Mutations in a minibinder against Inhibitor of trypsin and hageman factor-like

The target is Inhibitor of trypsin and hageman factor-like, possibly a single domain of it.

Target sequence: MADFCPPGKNRWPELVGIEARIAEKIIQKENPNVDIVQIFLFGSKSGITMEFCCSRVRLLVNINGVIVGIPSIG

Starting binder sequence: LRRERIVLNLDPESPNLKEFQSEVEAAARKMPGVTIERRPTALIMLAVGKSRAEVNRLTIALQRLIFRTLKKYGVPFEGMTFKWLN

Structure prediction before any mutation:
């Protein structure tokens, strides 16, 4: 459950289609509590773990590093 | 000084992995404030600067270098993590 995180923006649907390197700066500016960014490839078997982290955003990207899933705190 | 650690995960059976690693390491050595360490399943990089803006400049350049070089050598992207250490 994420309900105990500090208040603040926790989803960035507007960043779908943006390169991950640019999106990190926007996310950090809009929620300064974020200090971990993980980048994963869409369609990869790499496991996204079930633990929740209030200071982390996971970015799901295509092979060109472009975001394809809505970034969110977790 | 501000520090951000970058961990690039790598499959040790990737084609052209040695060439990929050598090119990234050579480019990183030309970047003041960047250190790089090869591990069996990862490259670990540290970007150090006087401010968050200086560190971001380095990590943007590193991201660009990494994606370009992965594409050049056909190395699959296995994930990358950025973490502020301070």
């Amino acid at each position: 459950m994420a309900d105990f995180c500090p208040p603040g923006k926790n989803r960035w649907p507007e960043l779908v289609g943006i390169e991950a390197r640019i999106a990190e700066k926007i996310i950090q500016k809009e929620n300064p509590n974020v200090d971990i960014v993980q980048i994963f490839l869409f369609g990869s078997k790499s496991g996204i773990t079930m633990e929740f982290c209030c200071s982390r955003v996971r970015l799901l990207v295509n092979i060109n590093g472009v975001i394809v899933g809505i970034p969110s705190i977790g | 000084l501000r520090r951000e650690r970058i961990v690039l995960n790598l499959d040790p059976e990737s084609p052209n992995l040695k060439e990929f690693q050598s090119e990234v390491e050579a480019a990183a050595r030309k970047m003041p404030g960047v250190t790089i360490e090869r591990r069996p399943t990862a490259l670990i990089m540290l970007a150090v600067g006087k401010s968050r803006a200086e560190v971001n400049r380095l990590t943007i350049a590193l991201q660009r270098l990494i994606f370009r070089t992965l594409k050049k050598y056909g190395v699959p992207f296995e994930g990358m993590t950025f973490k502020w250490l301070n």

Every structure and binding outcome here comes from computation, with nothing measured in an experiment.

Design 1. Binder F82, on strand 4, rests against target I39 and shares a backbone hydrogen bond with V37. What does F82→Y do?

Result: Predicted affinity is about the same, and the starting design stays. Y82 keeps those contacts and also touches target E24, while binder Q63 loses its hydrogen bond to the backbone of target R21. The added hydroxyl seems to bring no net benefit.

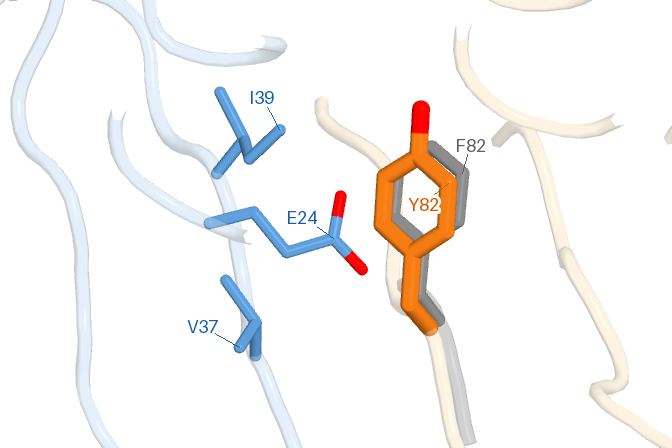
F82→Y with target E24, V37 and I39, showing the old side chain in gray, the new in orange and target residues in blue. The close-ups each come from a single predicted structure, whose polar contacts are dashed; the text goes by what most predictions agree on, which may be fewer bonds.

Design 2. Binder T69, on helix 2, has no lasting contact with the target. How does T69→Q fare?

Result: Predicted binding is essentially unchanged, so T69 remains. Glutamine finds no consistent partner either, which suggests that this position lies outside the interface.

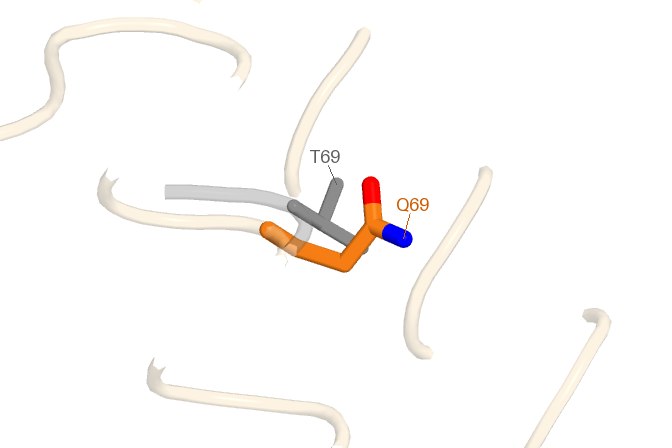
T69→Q, with no target residue near enough to draw.

Design 3. Binder Q63, on helix 2, lies against target R21 and hydrogen-bonds to its backbone. What follows from Q63→I?

Result: Predicted affinity falls sharply, and the mutation is dropped. The complex cannot be modelled reliably, so the new contacts are unknown. Isoleucine's side chain cannot hydrogen-bond, and its branching near the backbone may also suit the helix poorly.

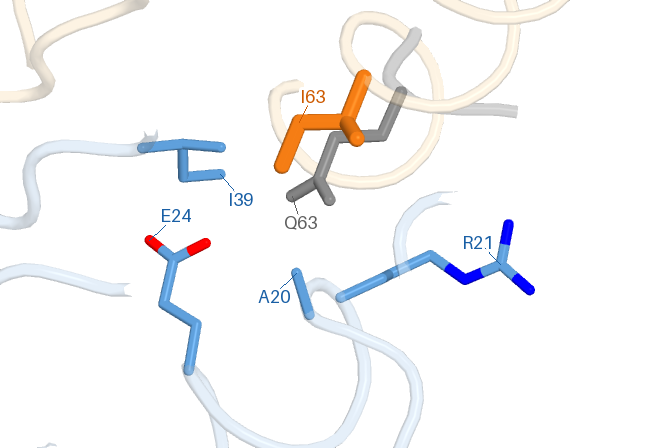
Q63→I with target A20, R21, E24 and I39.

Design 4. Binder R64, on helix 2, sits near target R21, another positive charge. What is the effect of R64→Y?

Result: This design is predicted to bind more weakly and is set aside. No trustworthy pose emerges to explain why. Any relief from charge repulsion may be outweighed by exchanging a flexible side chain for a bulky ring.

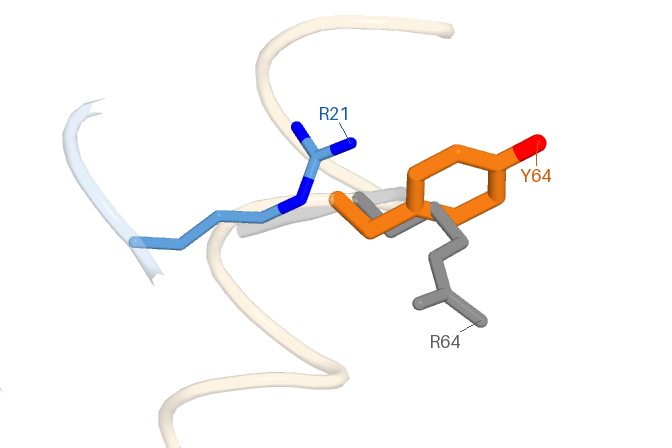
R64→Y beside target R21.

Design 5. What if binder R64, still close to target R21, takes a small hydrophobic side chain through R64→V?

Result: The calculation strongly disfavors it, so R64 stays. Again the binder's placement is uncertain. Valine is short, nonpolar and a poor helix former, any of which could matter here.

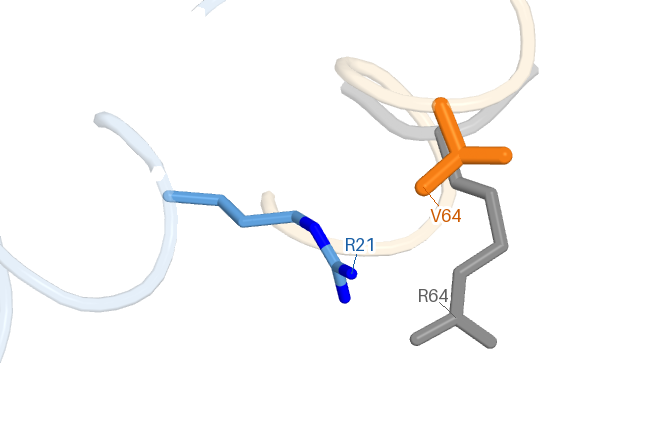
R64→V beside target R21.

Design 6. Binder I60, on helix 2, only grazes target R21. How does I60→D compare?

Result: Predicted affinity rises greatly, making this the best design so far. D60 lies against target R21 and forms salt bridges with R21 and K25, so charge pairing probably drives the gain. Elsewhere, binder N56 meets target K25, binder M80 meets target I39, and binder T81 hydrogen-bonds to target Q38, although binder W84 loses its packing against target Q28.

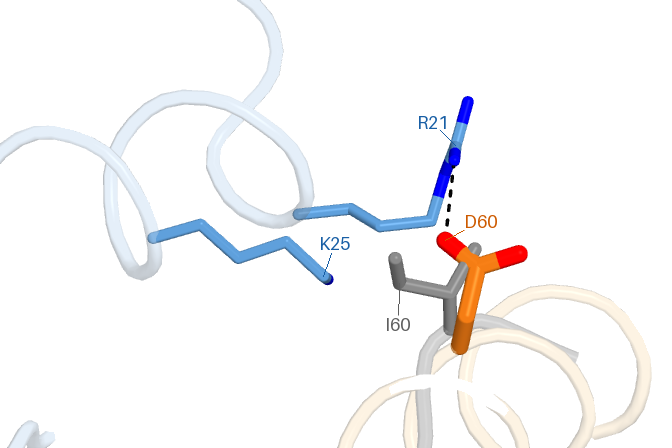
I60→D with target R21 and K25.

Design 7. Binder G79, on strand 4, makes only faint contact with target I39 and F40. What happens with G79→V?

Result: Predicted binding is improved, and V79 is carried forward with D60. Valine nestles against target Q38 and F40, and binder E78 gains a backbone hydrogen bond to target S46. Valine probably fills space that glycine leaves empty, and its preference for strands may steady this segment.

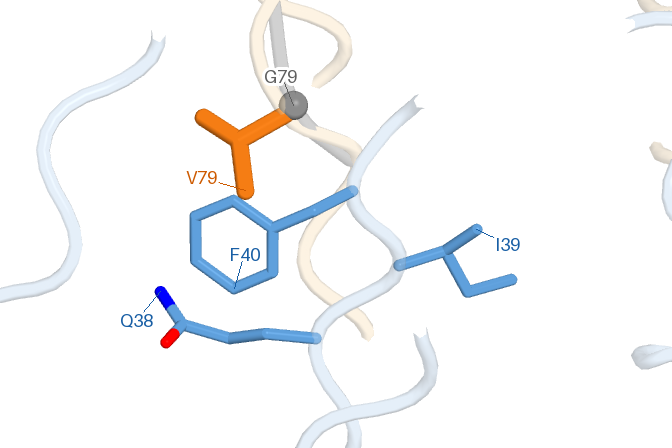
G79→V with target Q38, I39 and F40.

Design 8. Binder F77, in a loop, sets its ring against target I39, F40 and L41. What does F77→R do?

Result: Predicted affinity falls far below that of the best design so far, so F77 is retained. Arginine merely brushes target L41, S44 and S46, and the backbone bond from binder E78 to S46 disappears. A charged side chain seems a poor substitute for a ring on this hydrophobic patch.

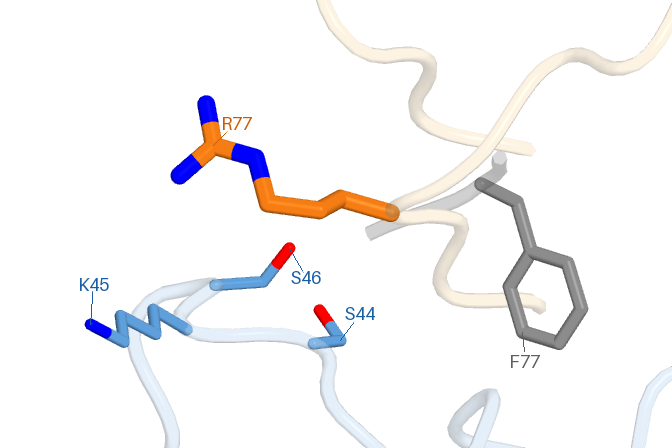
F77→R with target S44, K45 and S46, the old binder overlaid on the new pose.

Design 9. Binder E78, on strand 4, makes a backbone hydrogen bond to target S46. How does E78→P fare?

Result: The calculation disfavors it, and E78 stays. Proline loses that bond and only skims target I39. Binder F77 trades target F40 for V61, binder F67 leaves V61, and binder K71 loses its hydrogen bond to target N64. Proline's rigid backbone, which lacks an amide hydrogen, may displace its neighbors.

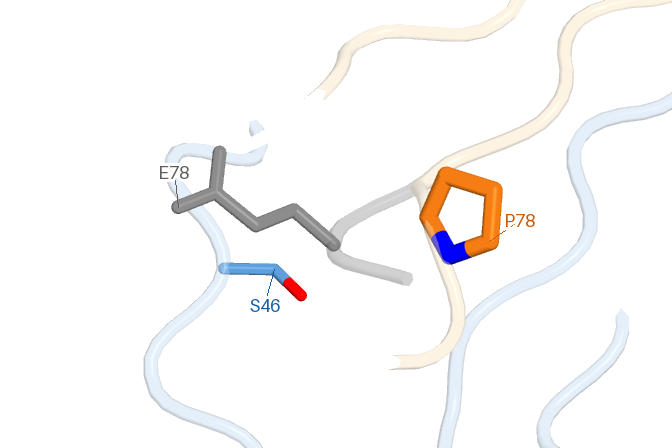
E78→P beside target S46.

Design 10. Binder D60 touches target R21 and forms salt bridges with R21 and K25. What follows from D60→Y?

Result: Predicted binding is reduced, so D60 is kept. Tyrosine still lies against target R21 and hydrogen-bonds to it, but the salt bridges are gone. A neutral hydrogen-bonding group apparently cannot replace the negative charge.

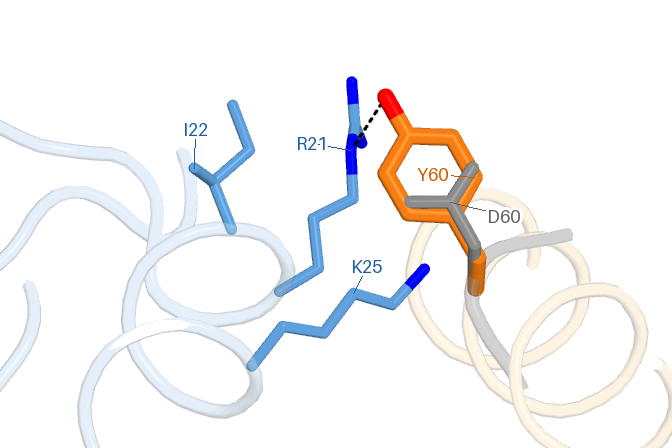
D60→Y with target R21, I22 and K25.

Design 11. Binder F67, on helix 2, leans on target V61, N64 and G65. What is the effect of F67→D?

Result: Predicted affinity hardly moves, and F67 remains. D67 has no stable target contact. On the same helix, D60 loses its salt bridge to target K25, Q63 its hydrogen bond to target E24, and R64 its packing against target R21. New contacts may compensate: binder E13 forms a salt bridge with target K45, and binder E78 pairs its backbone with that of target L41.

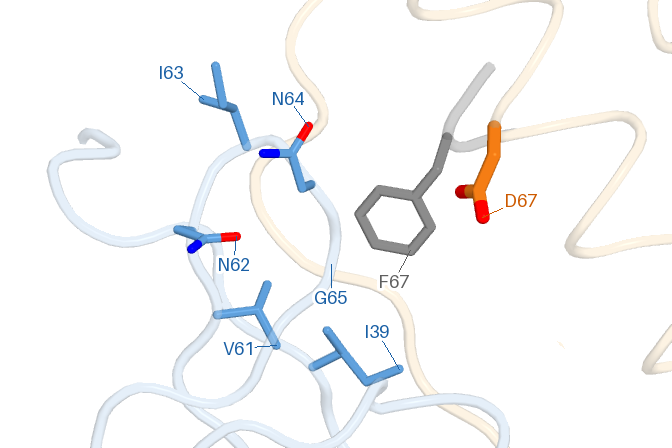
F67→D with target I39, V61, N62, I63, N64 and G65.

Design 12. In the best design so far, binder F82 touches target E24 and I39 and bonds to the backbone of V37. How does F82→L compare?

Result: This design is predicted to bind more tightly, and L82 joins D60 and V79. Leucine keeps the backbone bond and the contact with target I39, and packs against V37 instead of E24. A smaller aliphatic side chain may fit these hydrophobic strand residues better than an aromatic ring does.

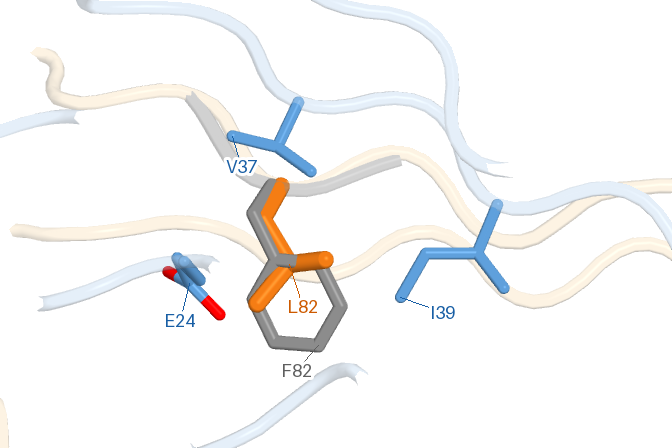
F82→L with target E24, V37 and I39.

Design 13. Binder F77 still covers target I39, F40 and L41. What happens with F77→V?

Result: Predicted affinity falls, and the mutation is discarded. Valine makes only glancing contact with target L41 and S44. Binder E78 gains a hydrogen bond to target S46, but binder L82 loses its packing against target V37. Hydrophobicity alone seems insufficient at position 77, where reach probably matters too.

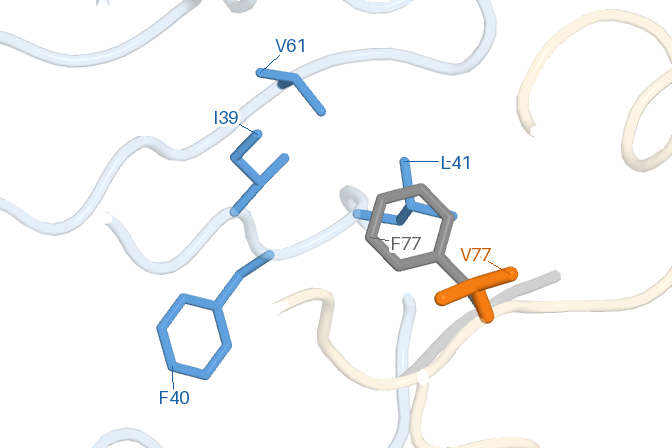
F77→V with target I39, F40, L41 and V61.

Design 14. Binder P76, in a loop, just brushes target L41. What does P76→S do?

Result: The calculation favors it, and this becomes the best design so far. Serine touches target L41 and S44 only lightly, and binder T81 loses its hydrogen bond to target Q38. The contacts do not explain the gain, though a more flexible loop might settle more easily against the target.

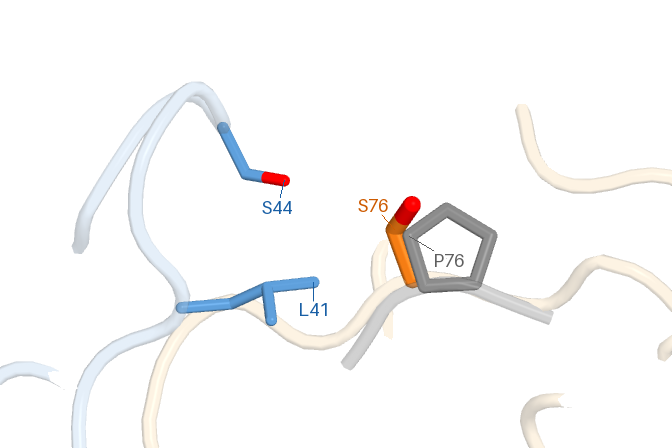
P76→S with target L41 and S44.

Design 15. Binder R64 now rests against target R21, bringing their positive charges close. How does R64→Q fare?

Result: Predicted binding is about level, so R64 stays. Glutamine preserves the contact with target R21 without the charge. Taken with tyrosine and valine, this suggests that a flexible, polar, helix-friendly side chain matters more here than removing the repulsion.

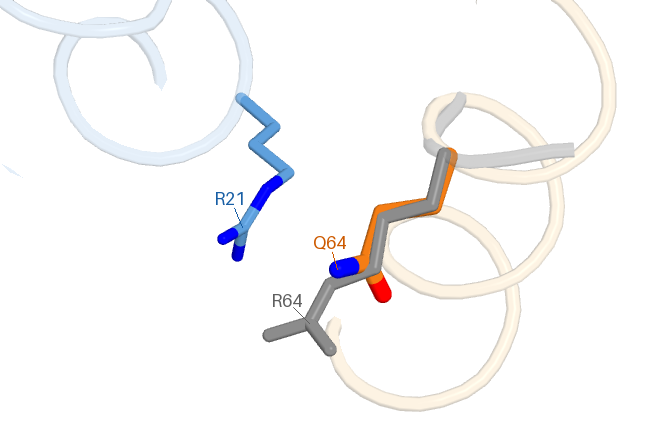
R64→Q beside target R21.

Design 16. Binder W84, on strand 4, hydrogen-bonds to target Q28 and pairs backbones with D35. What follows from W84→S?

Result: The calculation shows no clear preference, and W84 is kept. Serine maintains those bonds and sits against target D35, while binder K83 gains a salt bridge to D35. The large ring appears dispensable when the hydrogen bonds survive.

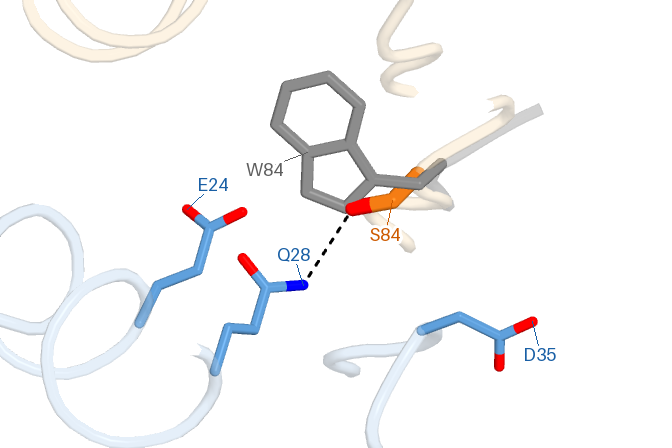
W84→S with target E24, Q28 and D35.

Design 17. Binder K83, on strand 4, lies along target I36. What is the effect of K83→Y?

Result: Predicted affinity holds roughly steady, so K83 remains. Tyrosine also lies along target I36, apparently serving as well as lysine's hydrocarbon stem. Binder Q63 bonds to the backbone of target R21, binder L82 reaches target E24, and binder W84 switches its hydrogen bond from target Q28 to E24.

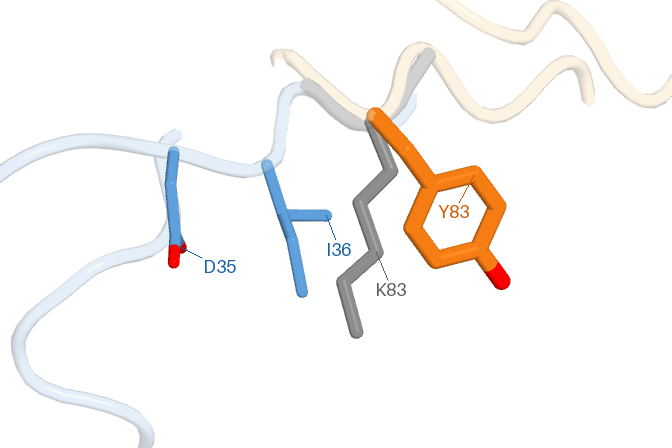
K83→Y with target D35 and I36.

Design 18. Binder D60 retains its packing against target R21 and its salt bridges with R21 and K25. How does D60→L compare?

Result: Weaker binding is predicted, and D60 stays. Leucine touches target R21 and K25 but cannot pair with their charges. Because leucine resembles aspartate in shape, the loss points to charge as the useful property.

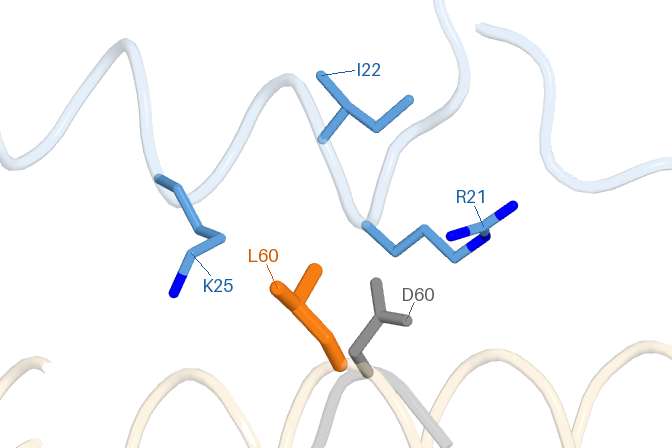
D60→L with target R21, I22 and K25.

Design 19. Binder K83 still contacts target I36. What happens when it is shortened by K83→V?

Result: Predicted binding is nearly unchanged, and the mutation is not adopted. Valine only skims target D35 and I36. Binder Q63 bonds to the backbone of target R21 and binder W84 settles against target Q28, while binder D60 loses its salt bridge to target K25. The side chain at 83 seems to contribute little.

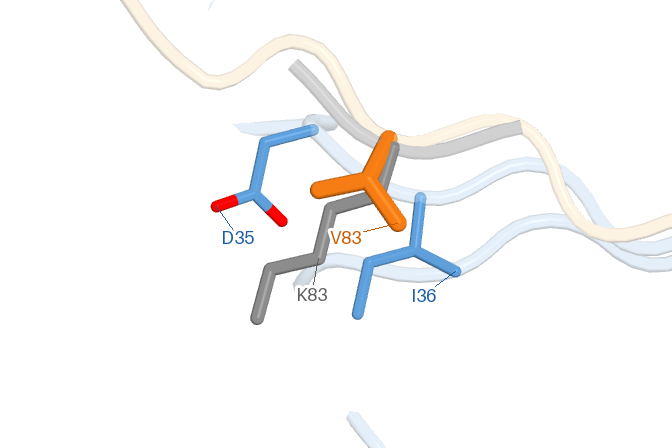
K83→V with target D35 and I36.

The best design overall is design 14, which carries I60→D, P76→S, G79→V and F82→L and is predicted to bind far more tightly than the starting binder.

Final binder sequence: LRRERIVLNLDPESPNLKEFQSEVEAAARKMPGVTIERRPTALIMLAVGKSRAEVNRLTDALQRLIFRTLKKYGVSFEVMTLKWLN

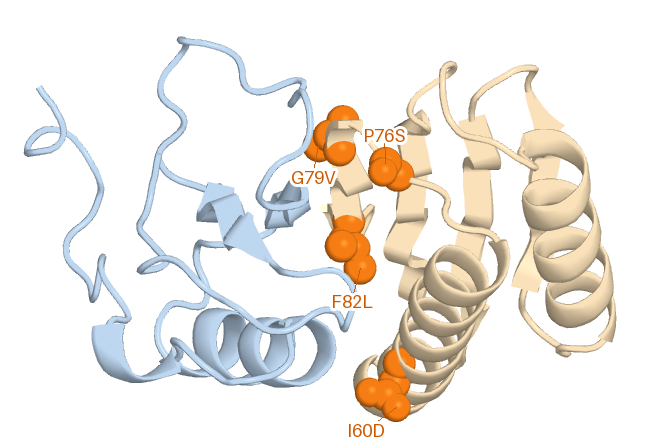
The final complex, with the target pale blue, the binder pale orange and side chains that differ from the start as orange spheres.

The predictions favor a binder whose strand 4 pairs with the target backbone at I39, V37 and D35, through binder positions 80, 82 and 84. Alongside that pairing they favor hydrophobic side chains of suitable size: phenylalanine at 77 against target I39, F40 and L41, valine at 79 against Q38 and F40, and leucine at 82 against V37 and I39. Serine is preferred to proline at binder position 76, for reasons that remain unclear.

On binder helix 2, the predictions favor aspartate at 60, facing the positive charges of target R21 and K25, a hydrogen-bonding glutamine at 63, and a flexible polar residue such as arginine or glutamine at 64. Binder positions 67, 69, 83 and 84 tolerate the substitutions tried. The calculations argue against uncharged residues at 60, isoleucine at 63, tyrosine or valine at 64, arginine or valine at 77, and proline at 78.